Side-chain edits in a minibinder against a Bro-N domain-containing protein

The target is a bacterial Bro-N domain-containing protein.

Target sequence: MSNLKAKEYRRFEDIKYIRKDGSEYWSARELADILDYSQWRNFEKVIDRAMIACENSGHEVTYDFADLSKIVEAGATRKSIKDYELTRYACYLIVQNGDPRKEVIALGQTYFAIQTYRQEIADHFNQLDEDRRRLGLWRH

Starting binder: SIEEMLEMVLSEFDSMAALFIKAKSEGKLTSELAEKFDEFLDATEYLIEKLHAMGDGDHPDLDFDAAYNRMKELFAEFQAILNQ

This is the structural model for those sequences.
Amino acid sequence: MSNLKAKEYRRFEDIKYIRKDGSEYWSARELADILDYSQWRNFEKVIDRAMIACENSGHEVTYDFADLSKIVEAGATRKSIKDYELTRYACYLIVQNGDPRKEVIALGQTYFAIQTYRQEIADHFNQLDEDRRRLGLWRH
Amino acid sequence: SIEEMLEMVLSEFDSMAALFIKAKSEGKLTSELAEKFDEFLDATEYLIEKLHAMGDGDHPDLDFDAAYNRMKELFAEFQAILNQ
């Protein structure tokens, strides 16, 4: 039980991608697998609710849920499949819309909460430095 | 058990997170409080990763009681700073 829970926590970090500009993202398809959604349509409903929450919070939905289509081989054909490049904030909203009684959802909530709090702390210190630059203090 | 230890860690994390959210919403988040919270987050992830290694069959040199007590010390320090 605890072995499985600890392993699933690390998987959230293992599927994180870093772009060349240093920004982070997660694939919605890979996140669905970790969160034990066997049918993409069911996970899409969770994503849709998270998008509504994102919009209501004043965040840019298309930034946090960047639309991504993938081409895959499916037998003798090539198919375009729906996916998203998700920010940390998008992932946080997604796990908040999952069933909190599922262990993997609770672990995801914890993981993305920790990453969000770390970003909030980093933003706090960056804003303080920005204010100093605007007042000309950093130059001196 | 490893499961019981993980539950203890997550419960302590939830308590601290609730206090952090409250402090931030009340406009009380100073750099000192933010730094203490970051130390708490580091302690939390340290334990989760060590418990993960133990569950995978690794035998890290982990003193759980000492590390968990460190989490509780950081929580108490955060409360003390907040209540100044």
């Amino acid at each position: 039980m605890s072995n499985l829970k600890a392993k699933e926590y690390r998987r959230f970090e293992d599927i994180k991608y870093i772009r060349k500009d240093g920004s982070e993202y997660w694939s919605a398809r890979e996140l669905a697998d970790i969160l034990d959604y066997s049918q993409w349509r069911n996970f899409e409903k969770v994503i849709d609710r998270a998008m509504i929450a994102c919009e209501n919070s004043g965040h840019e939905v298309t930034y946090d849920f960047a639309d991504l289509s993938k081409i895959v081989e499916a037998g003798a054909t090539r198919k375009s499949i729906k996916d998203y490049e998700l920010t940390r904030y998008a992932c946080y909203l997604i796990v908040q819309n999952g069933d909190p009684r599922k262990e993997v959802i609770a672990l995801g909530q914890t993981y993305f909460a920790i990453q969000t709090y770390r970003q909030e702390i980093a933003d706090h210190f960056n804003q303080l430095d920005e204010d100093r630059r605007r007042l000309g203090l950093w130059r001196h | 058990s490893i499961e019981e230890m993980l539950e203890m860690v997550l419960s302590e994390f939830d308590s601290m997170a609730a206090l952090f959210i409250k402090a931030k919403s009340e406009g009380k988040l100073t750099s000192e409080l933010a730094e203490k919270f970051d130390e708490f987050l580091d302690a939390t992830e340290y334990l989760i990763e060590k418990l993960h290694a133990m569950g995978d069959g690794d035998h890290p040199d982990l003193d759980f009681d000492a590390a968990y007590n460190r989490m509780k010390e950081l929580f108490a320090e955060f409360q003390a700073i907040l209540n100044q």

Every structure and binding effect here is computed rather than measured.

The first step evaluates K24N with I48L, and this binder is predicted to bind more weakly than the running best, which is the starting design. The edits lie in binder helices 1 and 2, respectively. Neither design can be placed reliably on the target, so contacts cannot explain the loss.

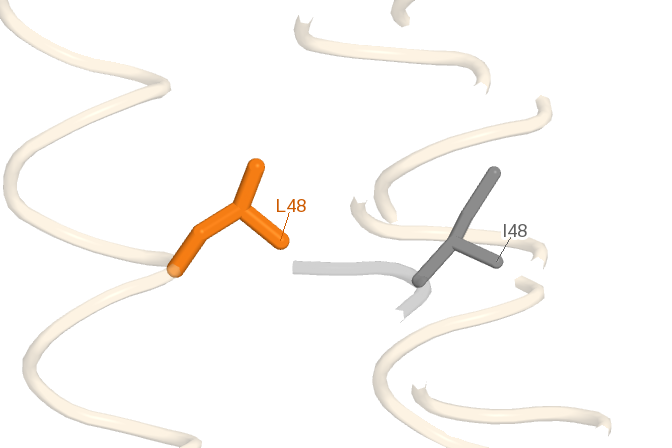
I48L, with the old binder laid onto the new pose and no target residue near enough to draw; close-ups show old side chains in gray, new ones in orange and target residues in blue. These views use one predicted model apiece and draw its polar contacts as dashes; only those that persist from model to model count as bonds in the text.

Swapped into the running best, F37D and D56Y impair predicted binding. Binder helix 2 trades a ring for an acid at one position and an acid for a ring at another, and its placement remains uncertain.

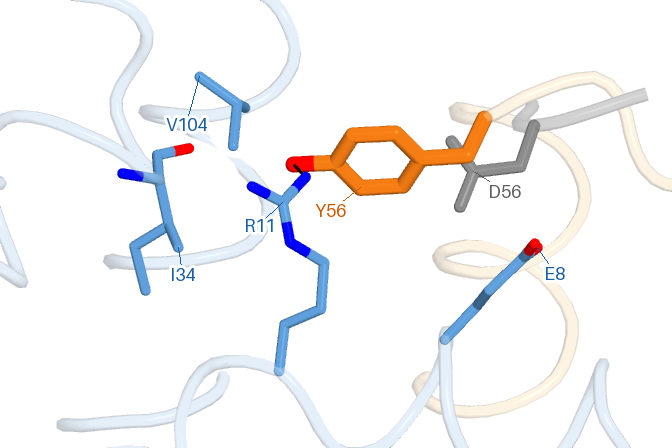
D56Y, with the old binder laid onto the new pose, near target E8, R11, I34 and V104.

For F13S, the direction of predicted binding is downward. A large hydrophobic ring in binder helix 1 becomes a small polar group, with no dependable contacts to compare.

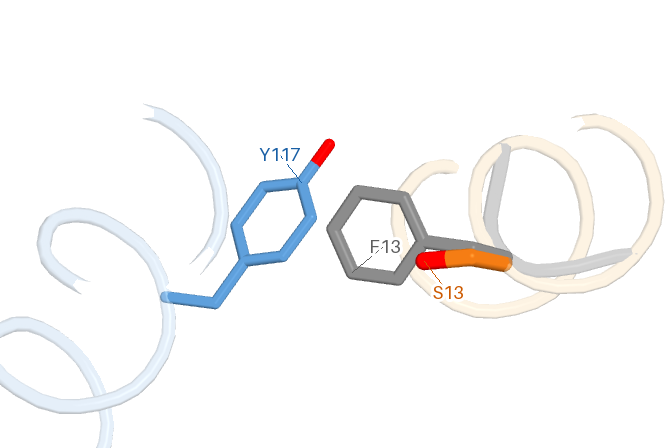
F13S, with the old binder laid onto the new pose, near target Y117.

E3R is expected to make a looser binder than the running best. It reverses a charge early in binder helix 1, but the complex is too uncertain to suggest a cause.

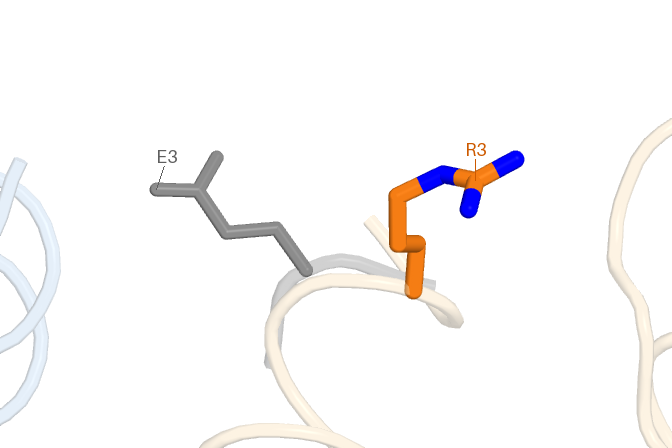
E3R, with the old binder laid onto the new pose and no target residue near enough to draw.

The mutant carrying T30L and I48W is predicted to bind less avidly. A binder loop gains a hydrophobic side chain and helix 2 a bulky ring, without settling how the proteins meet.

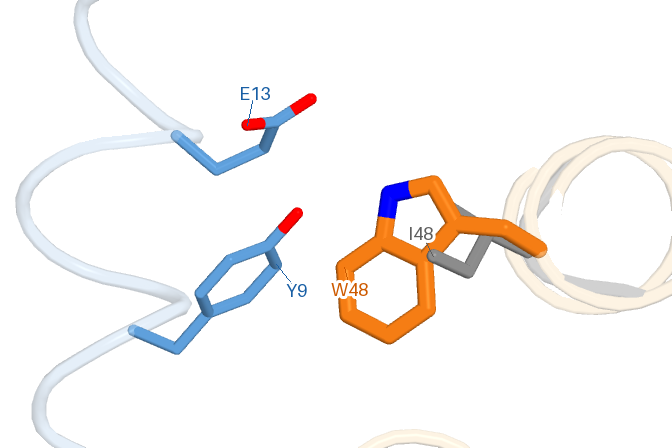
I48W, with the old binder laid onto the new pose, near target Y9 and E13.

If the binder undergoes L41P and E45N, the complex is expected to form less readily. Proline may disrupt helix 2, which also loses a negative charge, but the effects cannot be separated. The starting design remains the running best.

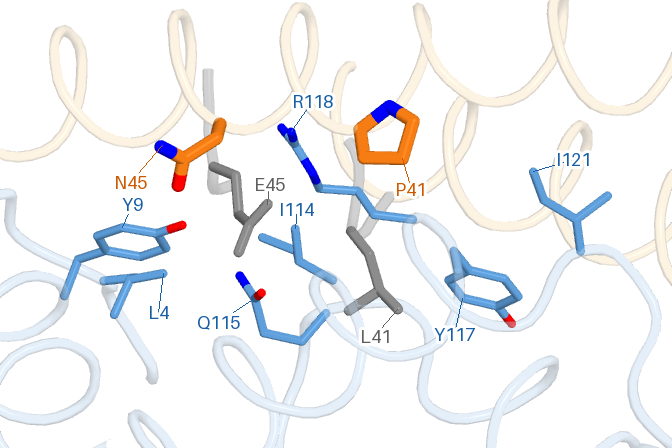
L41P and E45N, with target residues including Y9, I114, Q115 and R118.

The next step evaluates I21E, and this binder is predicted to bind far more strongly. A well-defined complex now appears, in which E21 of binder helix 1 lies against target Y117 and hydrogen bonds to it. Isoleucine's side chain cannot form such a bond, so the glutamate plausibly helps fix the binder's position. I21E is carried forward.

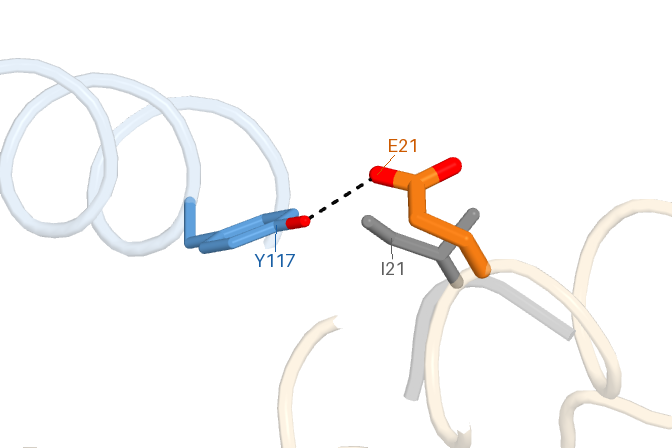
I21E beside target Y117.

Introduced into the new running best, F13N greatly impairs predicted binding. Binder F13 rests against target T110, A113, I114 and Y117, a largely nonpolar helical face. Asparagine is probably too small and polar to cover it, and the binder loses its defined placement.

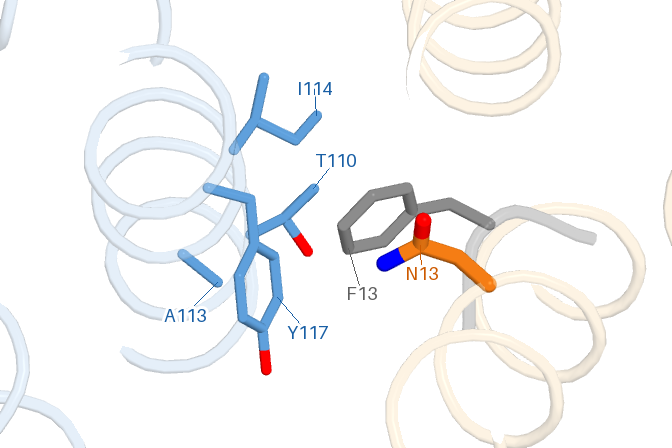
F13N with target T110, A113, I114 and Y117.

With F20I and L41E, predicted binding moves sharply downward. Beforehand, F20 in binder helix 1 contacts target Y117, and L41 in binder helix 2 contacts target I114 and R118. Afterward the arrangement is uncertain. Losing the ring, putting a charge against a hydrophobic surface, or both could be responsible.

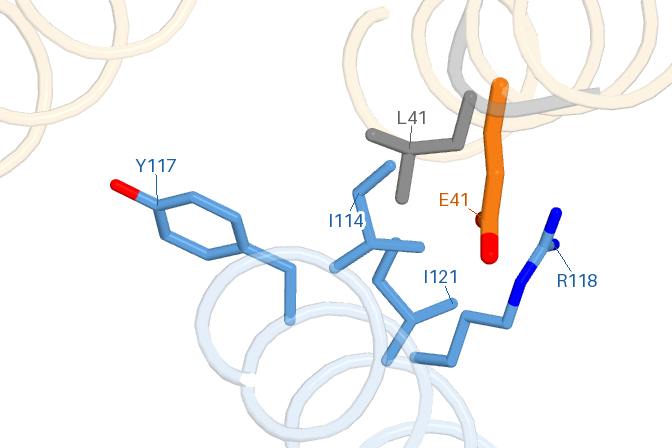
L41E, with the variant laid onto the earlier pose, near target I114, Y117, R118 and I121.

T44Y is expected to make a much looser binder. T44, in binder helix 2, only grazes target I114, and with tyrosine there is no reliable complex. A light contact need not mean spare room, and the ring may crowd the interface.

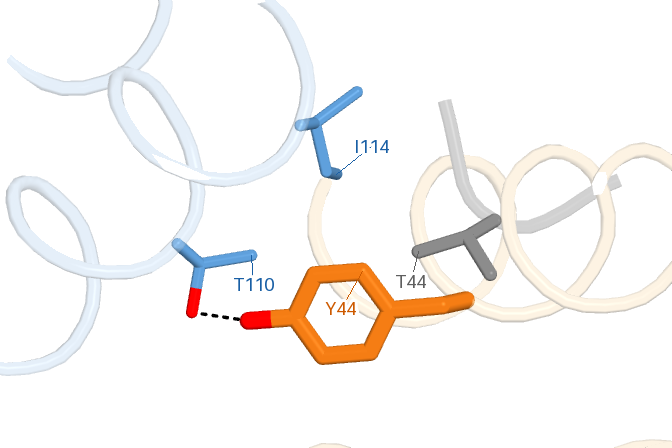
T44Y with target T110 and I114.

The H52Y mutant is predicted to bind less avidly. Late in binder helix 2, either ring touches target A6, and the variant adds a contact between binder L41 and target Y117. These contacts do not explain the decline, and the running best still carries only I21E.

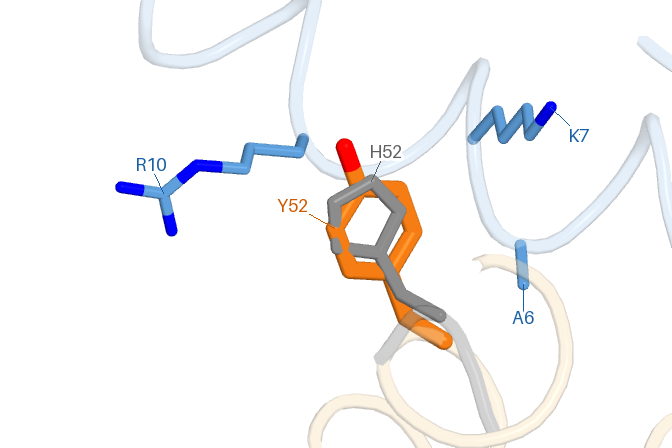
H52Y with target A6, K7 and R10.

If the binder undergoes A34Y, the complex is expected to form more readily. The alanine in binder helix 2 scarcely reaches target I121, whereas tyrosine lies against target I121, H124 and F125, apparently covering hydrophobic and aromatic surface that a methyl group leaves unused. Nearby, binder S31 gains a hydrogen bond to target H124, and binder F20 and D38 gain contacts with target E120 and I121, respectively. A34Y is kept.

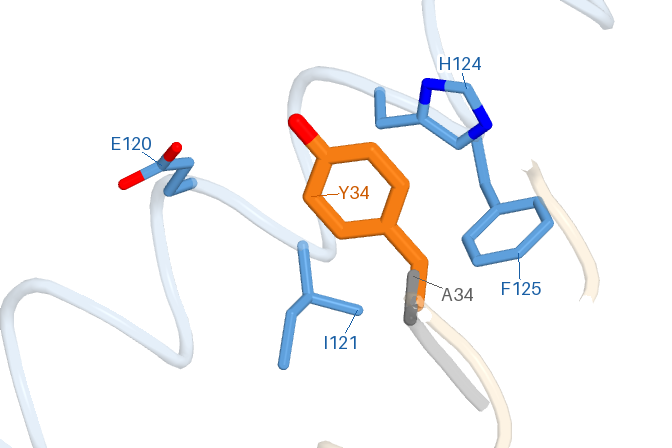
A34Y with target E120, I121, H124 and F125.

The following step evaluates F13L, which gives weaker predicted binding. Leucine keeps the contact with target I114 but gives up T110, A113 and Y117. Binder L6 and H52 also lose hold of target K5 and K7, respectively, and binder E21 comes near the like charge of target E120. Hydrophobicity alone seems insufficient, since serine, asparagine and leucine all fall short of the broad phenyl ring.

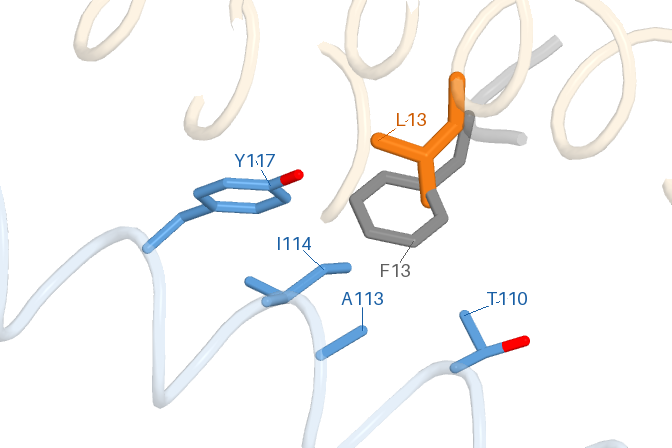
F13L with target T110, A113, I114 and Y117.

Swapped into the running best, T44F impairs predicted binding. The ring meets target I114 more fully than threonine does, but binder F13 loses target A113, and hydrogen bonds disappear from binder E45 to target Y9 and from binder H52 to the backbone of target K7. As with tyrosine, bulk here may disturb the wider fit.

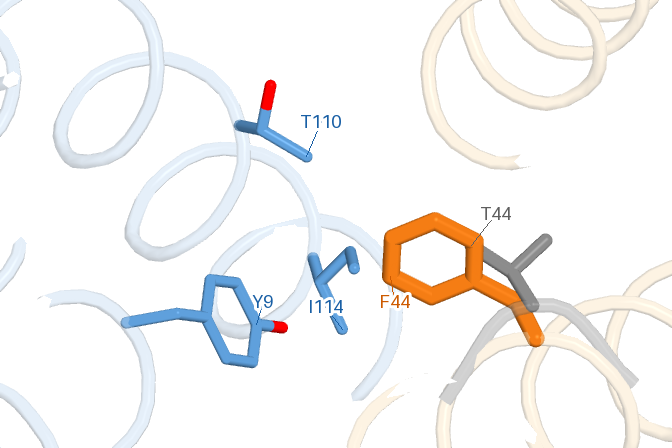
T44F with target Y9, T110 and I114.

For D38K with H52A, both in binder helix 2, the direction of predicted binding is upward. Binder A52 keeps the histidine's contacts with target A6, K7 and R10 but loses its hydrogen bond to the K7 backbone. Binder K38 still touches target I121, but replaces a salt bridge to target R118 with a pairing of like charges. Neither local change explains the gain. New contacts from binder L6 to target A6 and binder E45 to target Y9 suggest a closer overall fit. Both edits are carried forward, and neither can be credited alone.

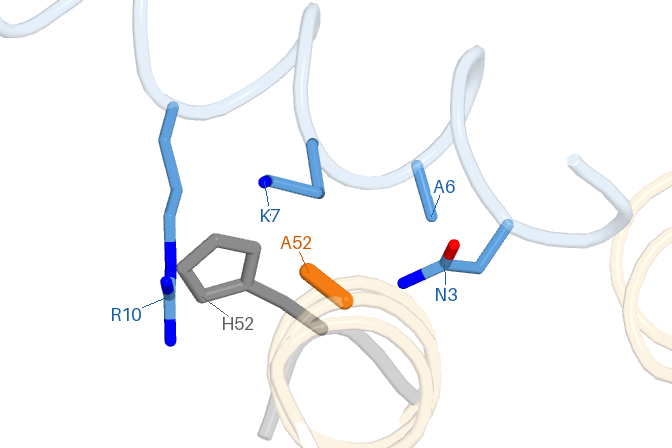
H52A with target N3, A6, K7 and R10.

A17S is expected to make the binder neither appreciably tighter nor looser. Both side chains sit against target Y117 from binder helix 1, and serine adds a hydrogen bond to it. That bond may only repay the cost of removing water from the hydroxyl. The edit is not kept.

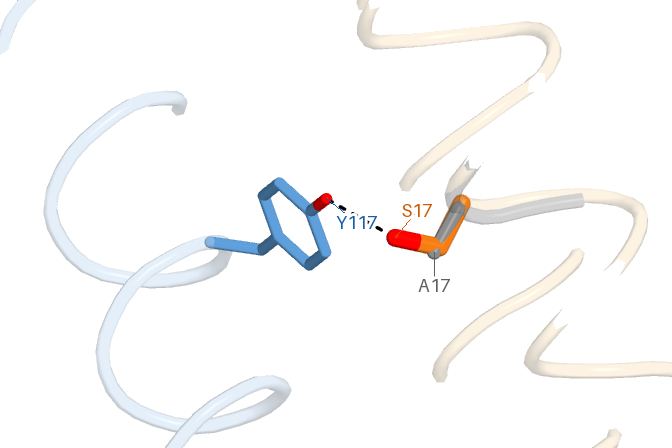
A17S beside target Y117.

The mutant carrying L10S and E49D is predicted to bind far less avidly. In binder helix 1, L10 nestles against target L107 and T110, while serine only brushes T110. In binder helix 2, E49 forms a salt bridge with target R10, which the shorter aspartate hardly reaches. Both edits shorten a side chain, and either could drive the loss.

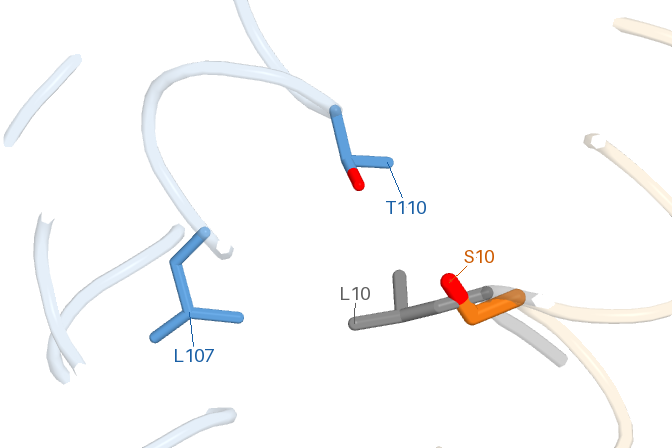
L10S with target L107 and T110.

If the binder undergoes S31T and F37H, the complex is expected to form about as readily. Both helix 2 positions keep their roles: binder T31 hydrogen bonds to target H124 and touches F125, and binder H37 contacts target Y117 and I121. Binder F20, Y34 and E45 lose interactions with target E120, F125 and Q115, respectively, at no evident net cost. The running best is unchanged.

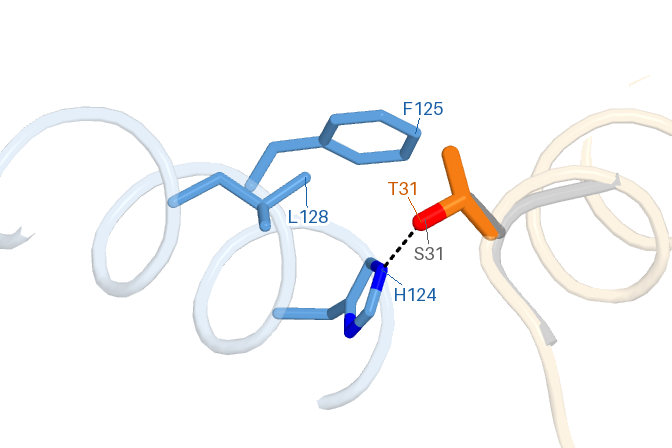
S31T with target H124, F125 and L128.

The next step evaluates G55E, and this binder is predicted to bind more strongly. Near the end of binder helix 2, glycine makes a backbone hydrogen bond to target N3. Glutamate instead lies along target K5 and A6 and hydrogen bonds to the backbone of A6 and K7, while binder E3 gains a contact with target L4. A carboxylate suits the free backbone NH groups at the start of a helix, which may explain the gain. G55E is kept.

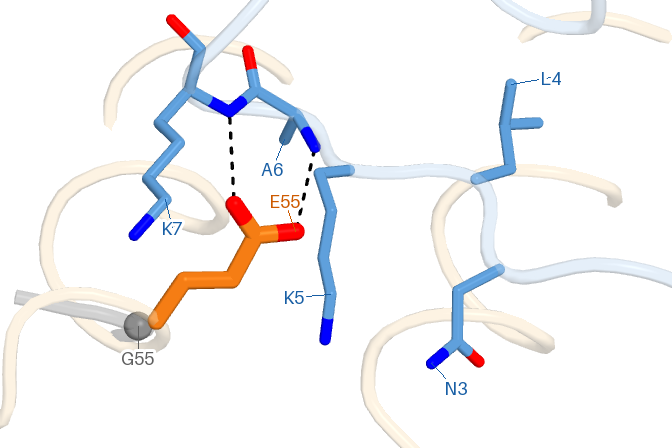
G55E with target N3, L4, K5, A6 and K7.

The best design overall carries I21E, A34Y, D38K, H52A and G55E, and is predicted to bind far more strongly than the start, through a confidently modelled interface.

Final binder: SIEEMLEMVLSEFDSMAALFEKAKSEGKLTSELYEKFKEFLDATEYLIEKLAAMEDGDHPDLDFDAAYNRMKELFAEFQAILNQ

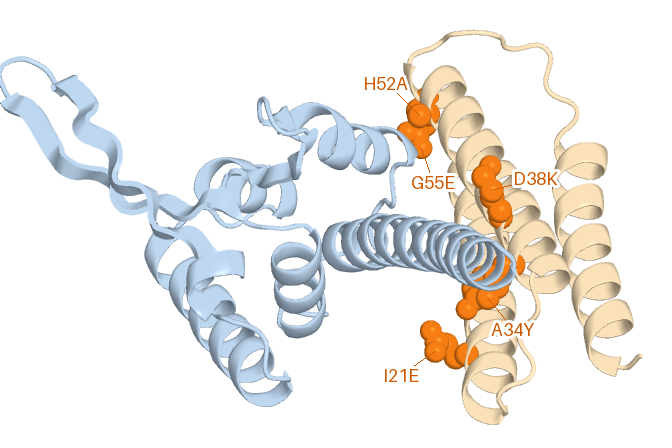
The whole final complex, with the target pale blue, the binder pale orange and side chains that differ from the start as orange spheres.

Against this target, the predictions favor a hydrophobic strip facing the helix that runs through target L107 to F125. They favor phenylalanine at binder position 13 and tyrosine at 34 most clearly, while support for binder L10, F20 and L41 comes from contacts and paired edits. Around the strip they favor glutamates, at binder position 21 for target Y117, at 55 for the backbone of target A6 and K7, and less certainly at 45 for target Y9, Q115 and R118 and at 49 for target R10. Binder K38 and A52 are favored as a pair, and modest changes appear tolerated at binder positions 17, 31 and 37.

The predictions disfavor smaller side chains at binder position 13, aromatic rings at 44 and tyrosine at 52. With less certainty, they also argue against serine at binder position 10, proline or glutamate at 41, and a shorter acid at 49.